User: How can a small helical binder cover exposed hydrophobic side chains while also suiting the charged and polar groups around them? That is the problem at this site on a bacterial ATP-dependent zinc protease.

Target: MKRRRKPDLSLPVIGWREWVGLPLLSVDAIKVKVDSGARTSSLHAFHVERFRKEGGDFVRFQVHPLQRRSDVTIECVAPLLDYREIRSSNGAVTQRAVISTQLALLDELIDIELSLTRRDQMGFRMLLGREAIRSRFLVDSGLSYCDSSRRPAKRPRKGKSSGPEQT

Starting binder: MARKGKNWTPRERYLRRKYRRQFRALIRELRKYSDYAEEMVKALGKLGTPRMMRAHVRFTRRFLRKAIRAHRRRKRR

The two are predicted to dock like this:
Amino acid sequence: MKRRRKPDLSLPVIGWREWVGLPLLSVDAIKVKVDSGARTSSLHAFHVERFRKEGGDFVRFQVHPLQRRSDVTIECVAPLLDYREIRSSNGAVTQRAVISTQLALLDELIDIELSLTRRDQMGFRMLLGREAIRSRFLVDSGLSYCDSSRRPAKRPRKGKSSGPEQT
Amino acid sequence: MARKGKNWTPRERYLRRKYRRQFRALIRELRKYSDYAEEMVKALGKLGTPRMMRAHVRFTRRFLRKAIRAHRRRKRR
């Protein structure tokens, strides 16, 4: 039985890359690339550590959401859904932690699953897979950053003059 | 459209209070997962619109149901 024959044109449109929020990870803005070739979204994470508490398994990890430098580190805790074998594009199979969290993009707050990977993907800390996109967004490959309200403000440079100053 | 700050309409103020009450009740049950509950409370404080707060409440409720179900399975079997 066919479920859907036409795209739902009422869905909000996003570009091939976007700034998103991960509120349950305390990430206000992280740059994501749409990766329709992947079912599950992925997040570049450091120091991934599993721990157990009443009611389930969790992971503790670090995220560096700003790609220009890794001078901002965010400590994260999330429920562990599973460890899954993920085949990378080079054919290698690795086990990755998969977490449940929320994605904030445009005026939407949606449940997603994220696999935690040790690799940066072509300058992106996060890839947005089909499971997060389907029936939620239309993707226009010619657009970028449709959610301009999430673009991080430029960090002010340290206020250096040609010498020490007092304030 | 998401709305921020001190300019909430009366309807929005009512809905924000309603979802805050619902969230507090859920957090009491989630205190067993203190690190995760802390993140959920932080997220609520940053979510501006009633629609986003409602989505957050729904997520928390689903998580709590899964945790309760898993607890019951361990006690019975």

Model: It needs close nonpolar packing, with partners for any polar groups it buries. All structures and outcomes here come from computation, not measurement.

User: Take a binder mutant with threonine in place of Ala2, glutamate in place of Tyr36, histidine in place of Arg51 and phenylalanine in place of His56. Which is predicted to bind more tightly, this or the start?

Model: The start, by far. The mutant has no reliable placement. Originally, Tyr36 rests on the target's Ala78 and Pro79, a nonpolar surface that may suit glutamate poorly, though any of the changes could be responsible.

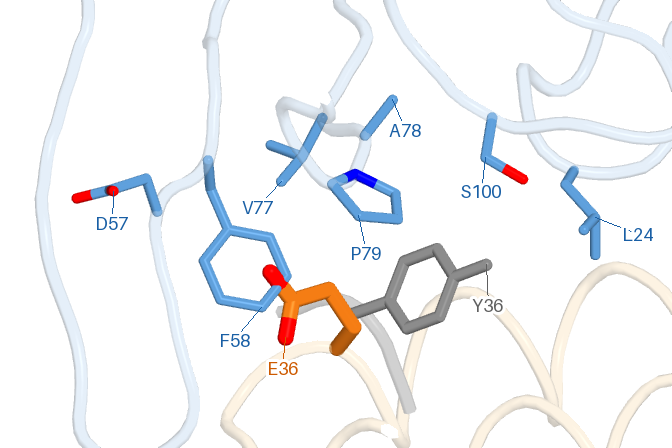
Glutamate in place of Tyr36, overlaid on the earlier pose near the target's Ala78 and Pro79, with the old side chain gray, the new orange and target residues blue. These views use one predicted model apiece and draw its polar contacts as dashes; only those that persist from model to model count as bonds in the text.

User: Is predicted binding impaired by histidine in place of Glu39 and isoleucine in place of Ala55?

Model: Yes, severely in the prediction, leaving the pose uncertain. In the start, Glu39 hydrogen-bonds to the target's Ser26, while Ala55, in helix 3, sits against the target's Leu109. A branched isoleucine might crowd that spot.

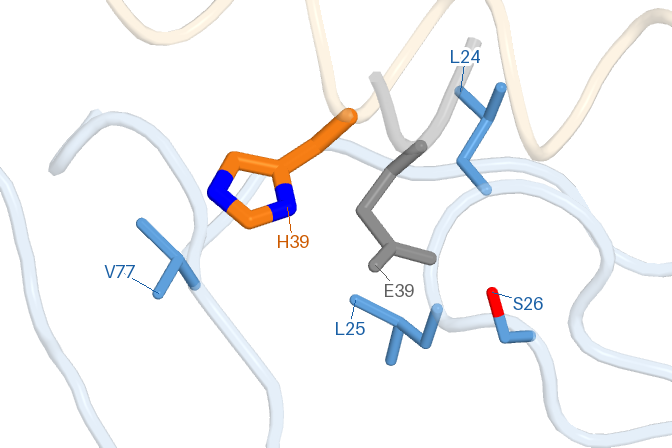
Histidine in place of Glu39, near the target's Leu24, Ser26 and Val77.

User: Gain, loss or no change from phenylalanine in place of Tyr36, leucine in place of both Glu39 and Met52, and asparagine in place of His56?

Model: A large predicted loss, without a dependable pose. The original Met52 and His56 cover the target's Leu109 and Leu24 respectively. Shorter replacements may cover them less well, and leucine cannot make Glu39's hydrogen bond.

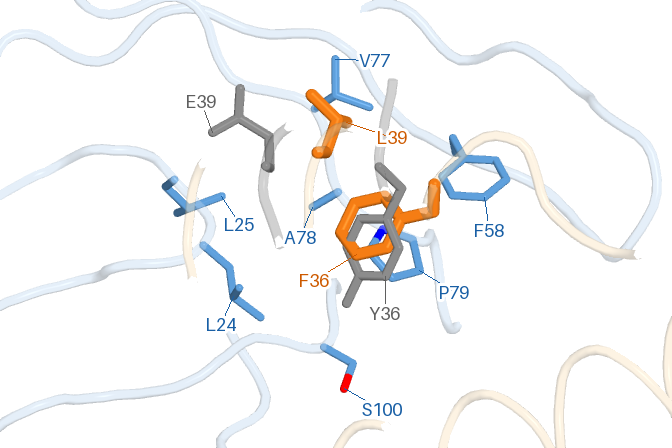
Phenylalanine in place of Tyr36 and leucine in place of Glu39, overlaid on the earlier pose near the target's Leu24, Val77 and Pro79.

User: Does the binder do better with isoleucine in place of both Tyr36 and His56, asparagine in place of Lys46 and lysine in place of Arg51?

Model: No, it is predicted to do much worse, with no clear placement. Two rings disappear from the interface, and neutral asparagine cannot reproduce Lys46's salt bridge to the target's Asp28. The start remains the running best.

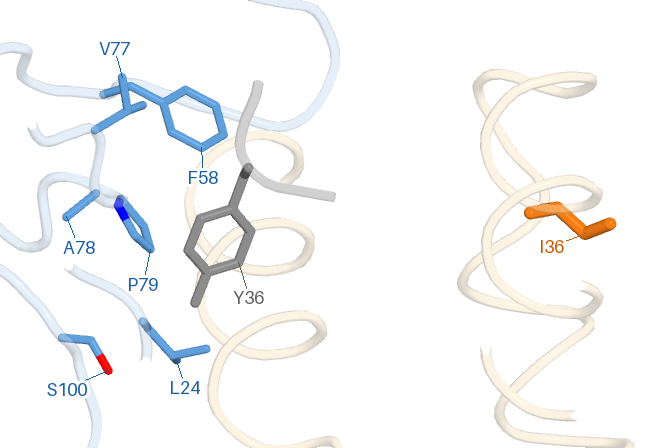
Isoleucine in place of Tyr36, overlaid on the earlier pose near the target's Phe58, Ala78 and Pro79.

User: Glutamate in place of both Arg24 and Ala70, phenylalanine in place of His56 and tyrosine in place of Phe59 would impair recognition. True?

Model: Not true; predicted recognition improves greatly, and this becomes the running best. His56 touched the target's Leu24 and hydrogen-bonded to its Gln102. Phe56 lies against both and also reaches Leu109, plausibly a better match for two leucines. Tyr59 keeps the target's Leu24, Gln102 and Asp111 but leaves Ser100 and Thr101. Glu70 grazes the target's Arg52, while the binder's Glu24 has no lasting contact.

Elsewhere, the binder's Thr49 gains a hydrogen bond to the target's Asp107, while Ser34 and Glu39 lose theirs. No single change can take the credit, and Phe56 also featured in the first mutant, so its companions matter.

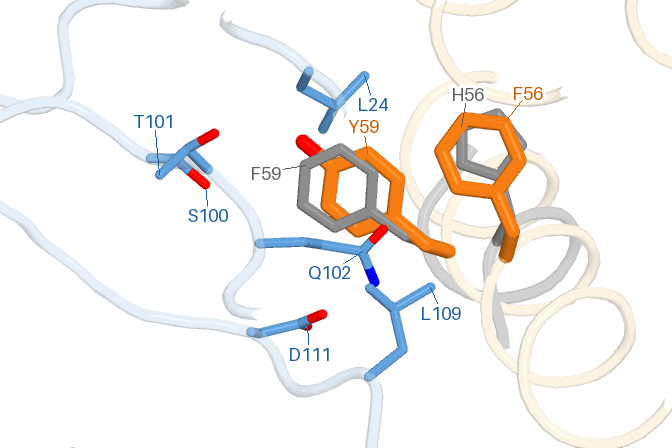
Tyrosine in place of Phe59 and phenylalanine in place of His56, near the target's Leu24, Gln102, Leu109 and Asp111.

User: Compare that running best with a mutant adding isoleucine in place of Met40 and glutamate in place of Leu47. Which is predicted to bind more tightly?

Model: The running best, by a wide predicted margin; the mutant's position is unresolved. Met40 only brushes the target's Leu24, but the loop residue Leu47 nestles against its Pro23 and Leu109. Burying a carboxylate there is probably costly.

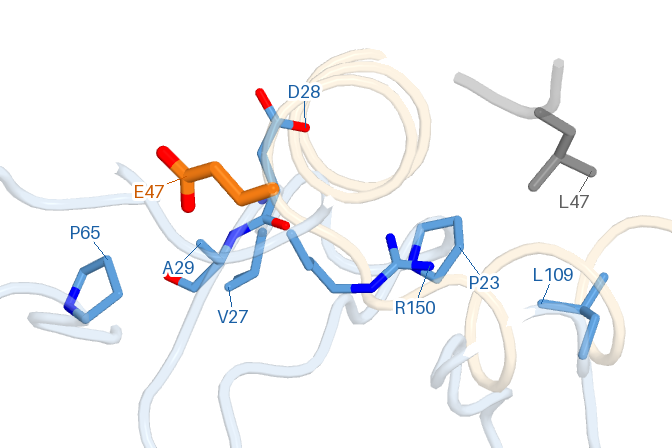
Glutamate in place of Leu47, overlaid on the earlier pose near the target's Pro23, Asp28 and Leu109.

User: Is modelled binding impaired by tyrosine in place of Ser34, leucine in place of Met52, glutamine in place of Glu70 and glutamate in place of Arg74?

Model: Yes, heavily in the model, and no credible pose emerges. Met52 spans the target's Ala104, Glu108 and Leu109, which leucine may not manage. Reversing Arg74's charge should ease repulsion from the target's Arg52, but any benefit is hidden in this combination.

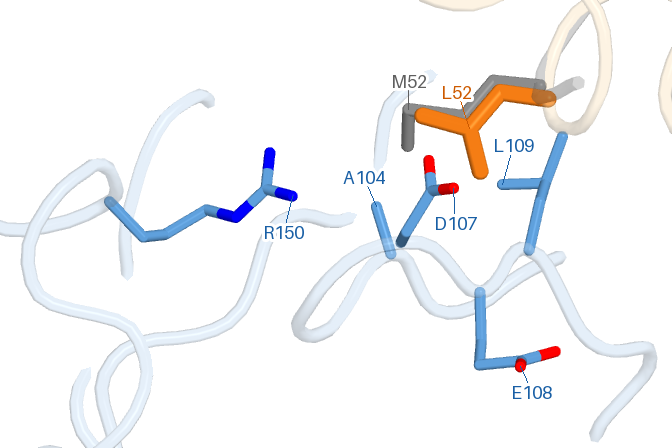
Leucine in place of Met52, near the target's Ala104, Glu108 and Leu109.

User: Gain, loss or no change from asparagine in place of both Asp35 and Lys46, arginine in place of Leu47 and glutamate in place of Ala55?

Model: A steep predicted loss, with docking left uncertain. Leu47 and Ala55 both touch the target's Leu109, so this would bring charges to a greasy surface. It also removes the lysine paired with the target's Asp28.

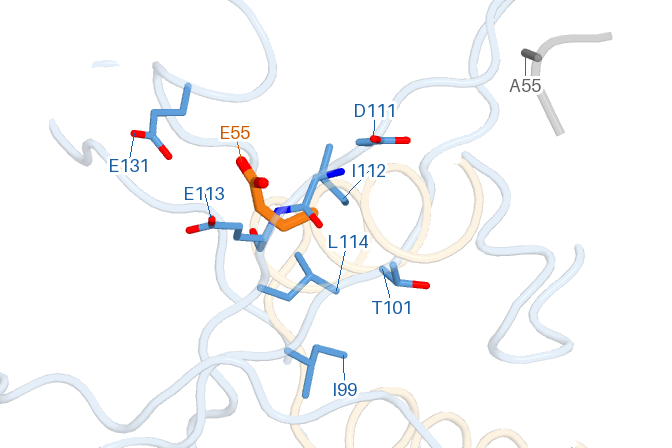
Glutamate in place of Ala55, overlaid on the earlier pose near the target's Thr101, Asp111 and Glu113.

User: Is predicted binding better with arginine in place of Tyr33, lysine in place of Glu39, phenylalanine in place of Leu47 and leucine in place of Met52?

Model: No, far worse as predicted, with no trustworthy arrangement. Tyr33 and Glu39 make only glancing contacts, whereas Leu47 and Met52 both lean on the target's Leu109. Their replacements stay hydrophobic, so shape may matter too.

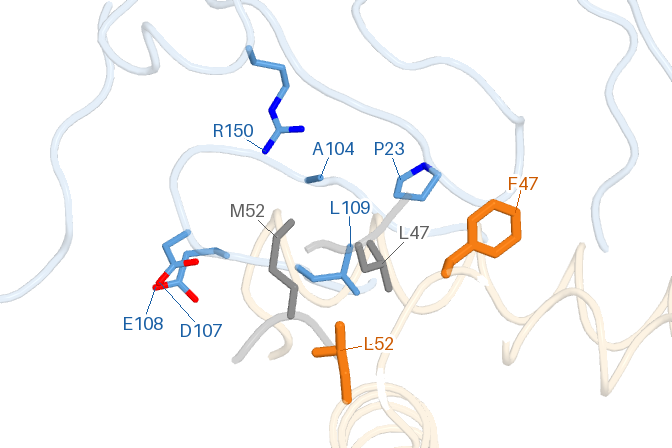
Leucine in place of Met52 and phenylalanine in place of Leu47, overlaid on the earlier pose near the target's Pro23, Ala104 and Leu109.

User: Asparagine in place of Asp35, arginine in place of Glu39, isoleucine in place of Ala55 and methionine in place of Arg74 would impair recognition. True?

Model: True; predicted recognition falls sharply and the pose becomes doubtful. Asp35 lies against the target's Lys53, so neutralizing it while making position 39 positive may spoil a local attraction. Isoleucine could again crowd position 55.

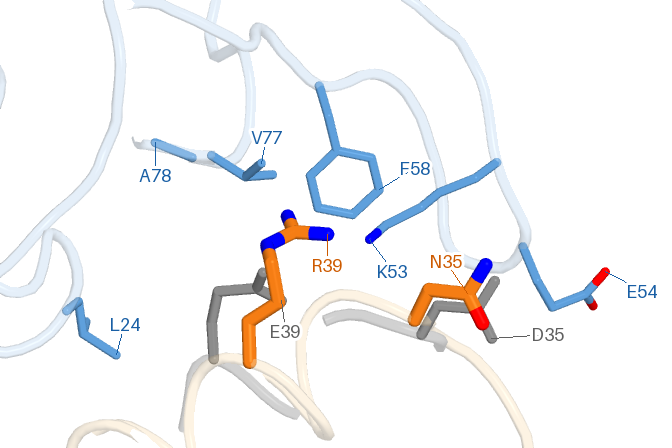
Arginine in place of Glu39 and asparagine in place of Asp35, overlaid on the earlier pose near the target's Lys53 and Val77.

User: Which is expected to bind more tightly, the running best or a mutant with asparagine in place of Ser34 and aspartate in place of Glu39?

Model: The running best is strongly favored in the prediction, and the mutant cannot be placed reliably. Ser34 only skims the target's Glu54, Gly55 and Phe58, and Glu39 its Leu24. Such light contacts don't explain the drop.

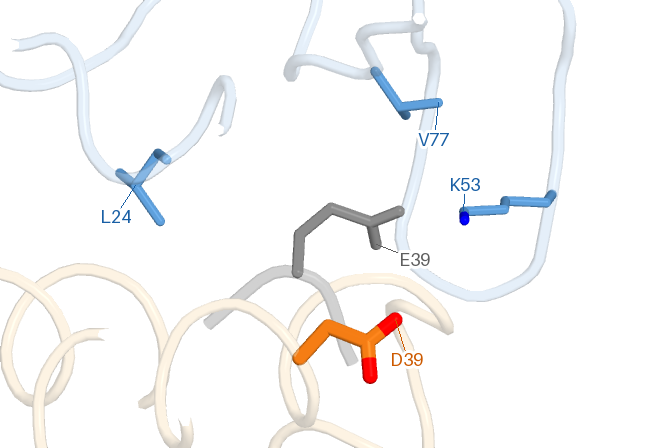
Aspartate in place of Glu39, overlaid on the earlier pose near the target's Leu24, Lys53 and Val77.

User: Is computed binding impaired by glutamine in place of Arg3, aspartate in place of Ser34, tryptophan in place of Asp35 and leucine in place of Ala43?

Model: Yes, greatly in the prediction, with no settled pose. Arg3 has no persistent contact, but Ala43, in helix 2, fits against the target's Pro23 and Leu24, where leucine may be too large. Tryptophan also removes the charge beside the target's Lys53.

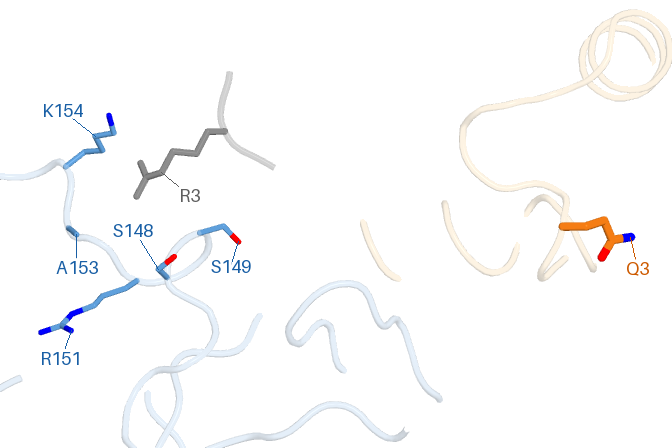
Glutamine in place of Arg3, overlaid on the earlier pose near the target's Ser149, Arg151 and Lys154.

User: Gain, loss or no change from tyrosine in place of Met1, phenylalanine in place of Met40, histidine in place of Thr49 and tryptophan in place of Phe63?

Model: A large computed loss, and the placement is unclear. Thr49 hydrogen-bonds to the target's Asp107 and Phe63 covers its Pro79. Every replacement is bulkier, so crowding is possible.

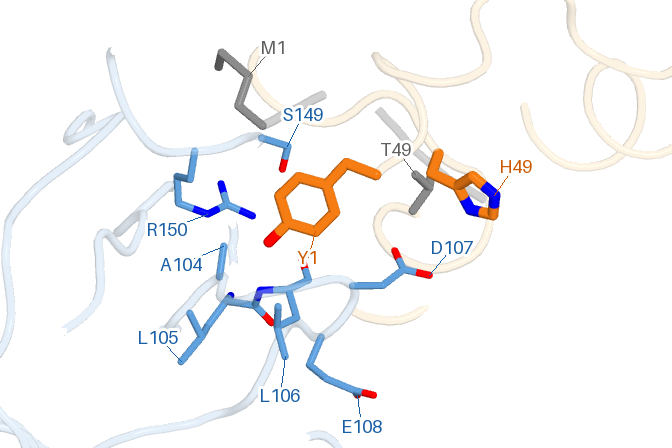
Tyrosine in place of Met1 and histidine in place of Thr49, overlaid on the earlier pose near the target's Asp107 and Ser149.

User: Is modelled binding better with lysine in place of both Glu29 and Arg62, tryptophan in place of Leu44 and phenylalanine in place of Tyr59?

Model: No, it is predicted to be about the same, so the running best stands. Positions 29 and 44 stay clear of the target. Phe59 keeps tyrosine's contacts and adds the target's Thr101, and Lys62 preserves the salt bridge to its Asp111, although Thr49's hydrogen bond goes. The ring and the positive charge seem to matter more than the exact residues.

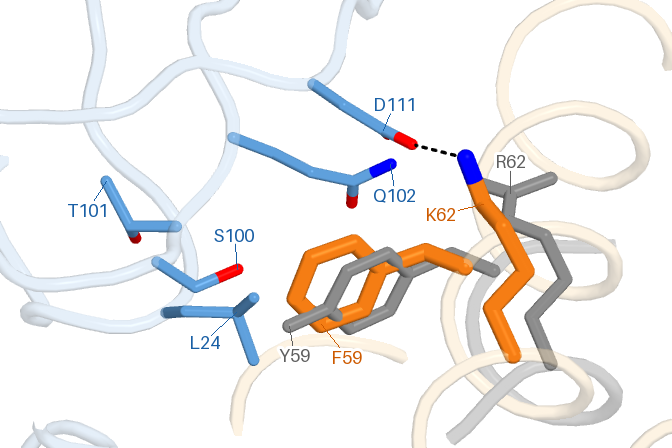
Phenylalanine in place of Tyr59 and lysine in place of Arg62, near the target's Leu24, Gln102 and Asp111.

User: Histidine in place of Glu39 and serine in place of Gly48 would impair recognition. True?

Model: Not true; predicted recognition improves, making this the running best. Where Glu39 grazed the target's Leu24, His39 rests on its Val77, which may suit a ring better than a carboxylate. Position 48 has no steady contact either way. The binder's Tyr36 now hydrogen-bonds to Val77's backbone, Tyr59 does so to the target's Ser100, and Phe63 reaches the target's Phe58, while Thr49's bond is lost.

Neither change is isolated. His39 fared poorly earlier, alongside isoleucine at 55 and on a different background.

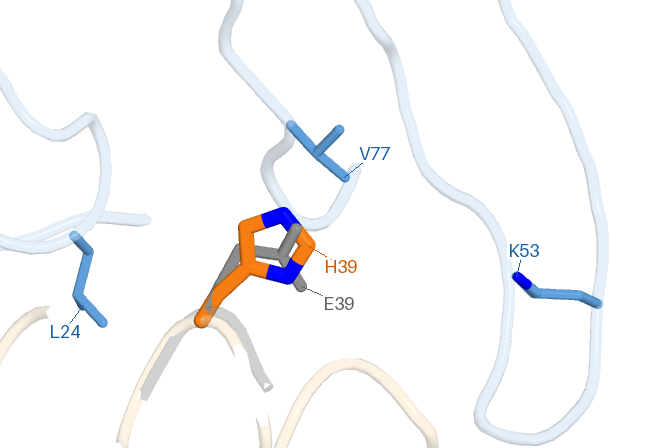
Histidine in place of Glu39, near the target's Leu24, Lys53 and Val77.

User: Compare that with a mutant adding isoleucine in place of Met40, methionine in place of Phe56, leucine in place of Phe63 and glutamine in place of Glu70. Which is predicted to bind more tightly?

Model: The running best, by a large predicted margin. Ile40 and Met56 retain their predecessors' contacts, but Leu63 loses the target's Phe58 and only grazes its Pro79. Gln70 gives up the salt bridge that Glu70 by now makes with the target's Arg52. Those losses are the likeliest explanation.

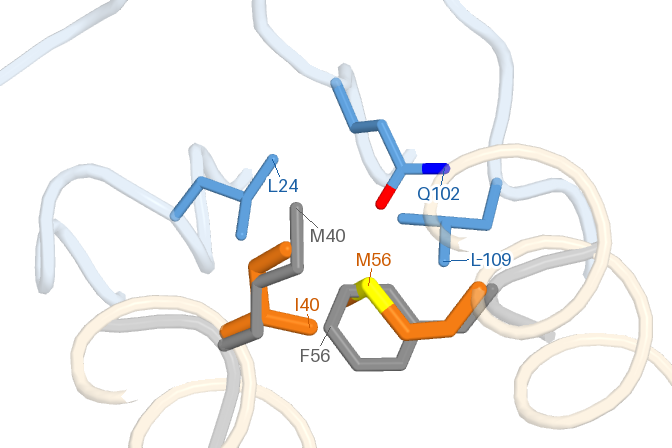
Methionine in place of Phe56 and isoleucine in place of Met40, near the target's Leu24, Gln102 and Leu109.

User: Which design is best overall?

Model: The one carrying Glu24, His39, Ser48, Phe56, Tyr59 and Glu70. It is predicted to bind far better than the start, with a confidently modelled interface.

Final binder: MARKGKNWTPRERYLRRKYRRQFEALIRELRKYSDYAEHMVKALGKLSTPRMMRAFVRYTRRFLRKAIREHRRRKRR

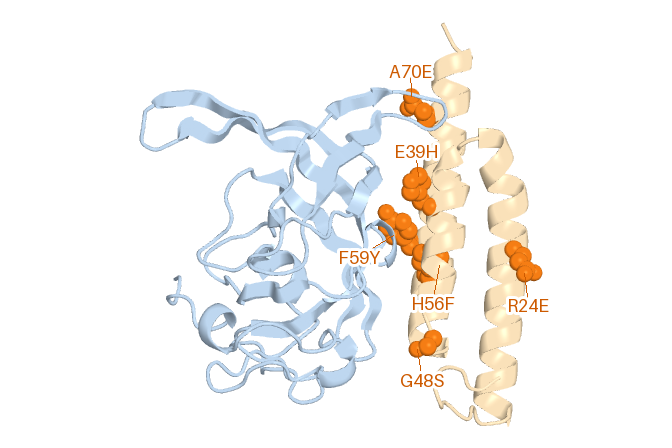
The final complex, with the target pale blue, the binder pale orange and side chains that differ from the start as orange spheres.

User: What does this target want from a binder?

Model: The predictions favor hydrophobic cover for the target's Pro23, Leu24 and Leu109, supplied by the binder's Met40, Leu47, Met52 and aromatic rings at 56 and 59, with small alanines at 43 and 55. The target's Phe58, Val77, Ala78 and Pro79 form another patch, covered by the rings of Tyr36, His39 and Phe63.

Around these, the predictions favor complementary charges: acidic binder residues at 35 and 70 for the target's Lys53 and Arg52, and basic ones at 46, 51 and 62 for its Asp28, Glu108 and Asp111.

Changes always came in groups, so the cautions are inferences: avoid charge at 47 or 55, extra bulk at 43 or 55, shortening Met52, and removing the rings at 36 and 63 or the charges that pair across the interface.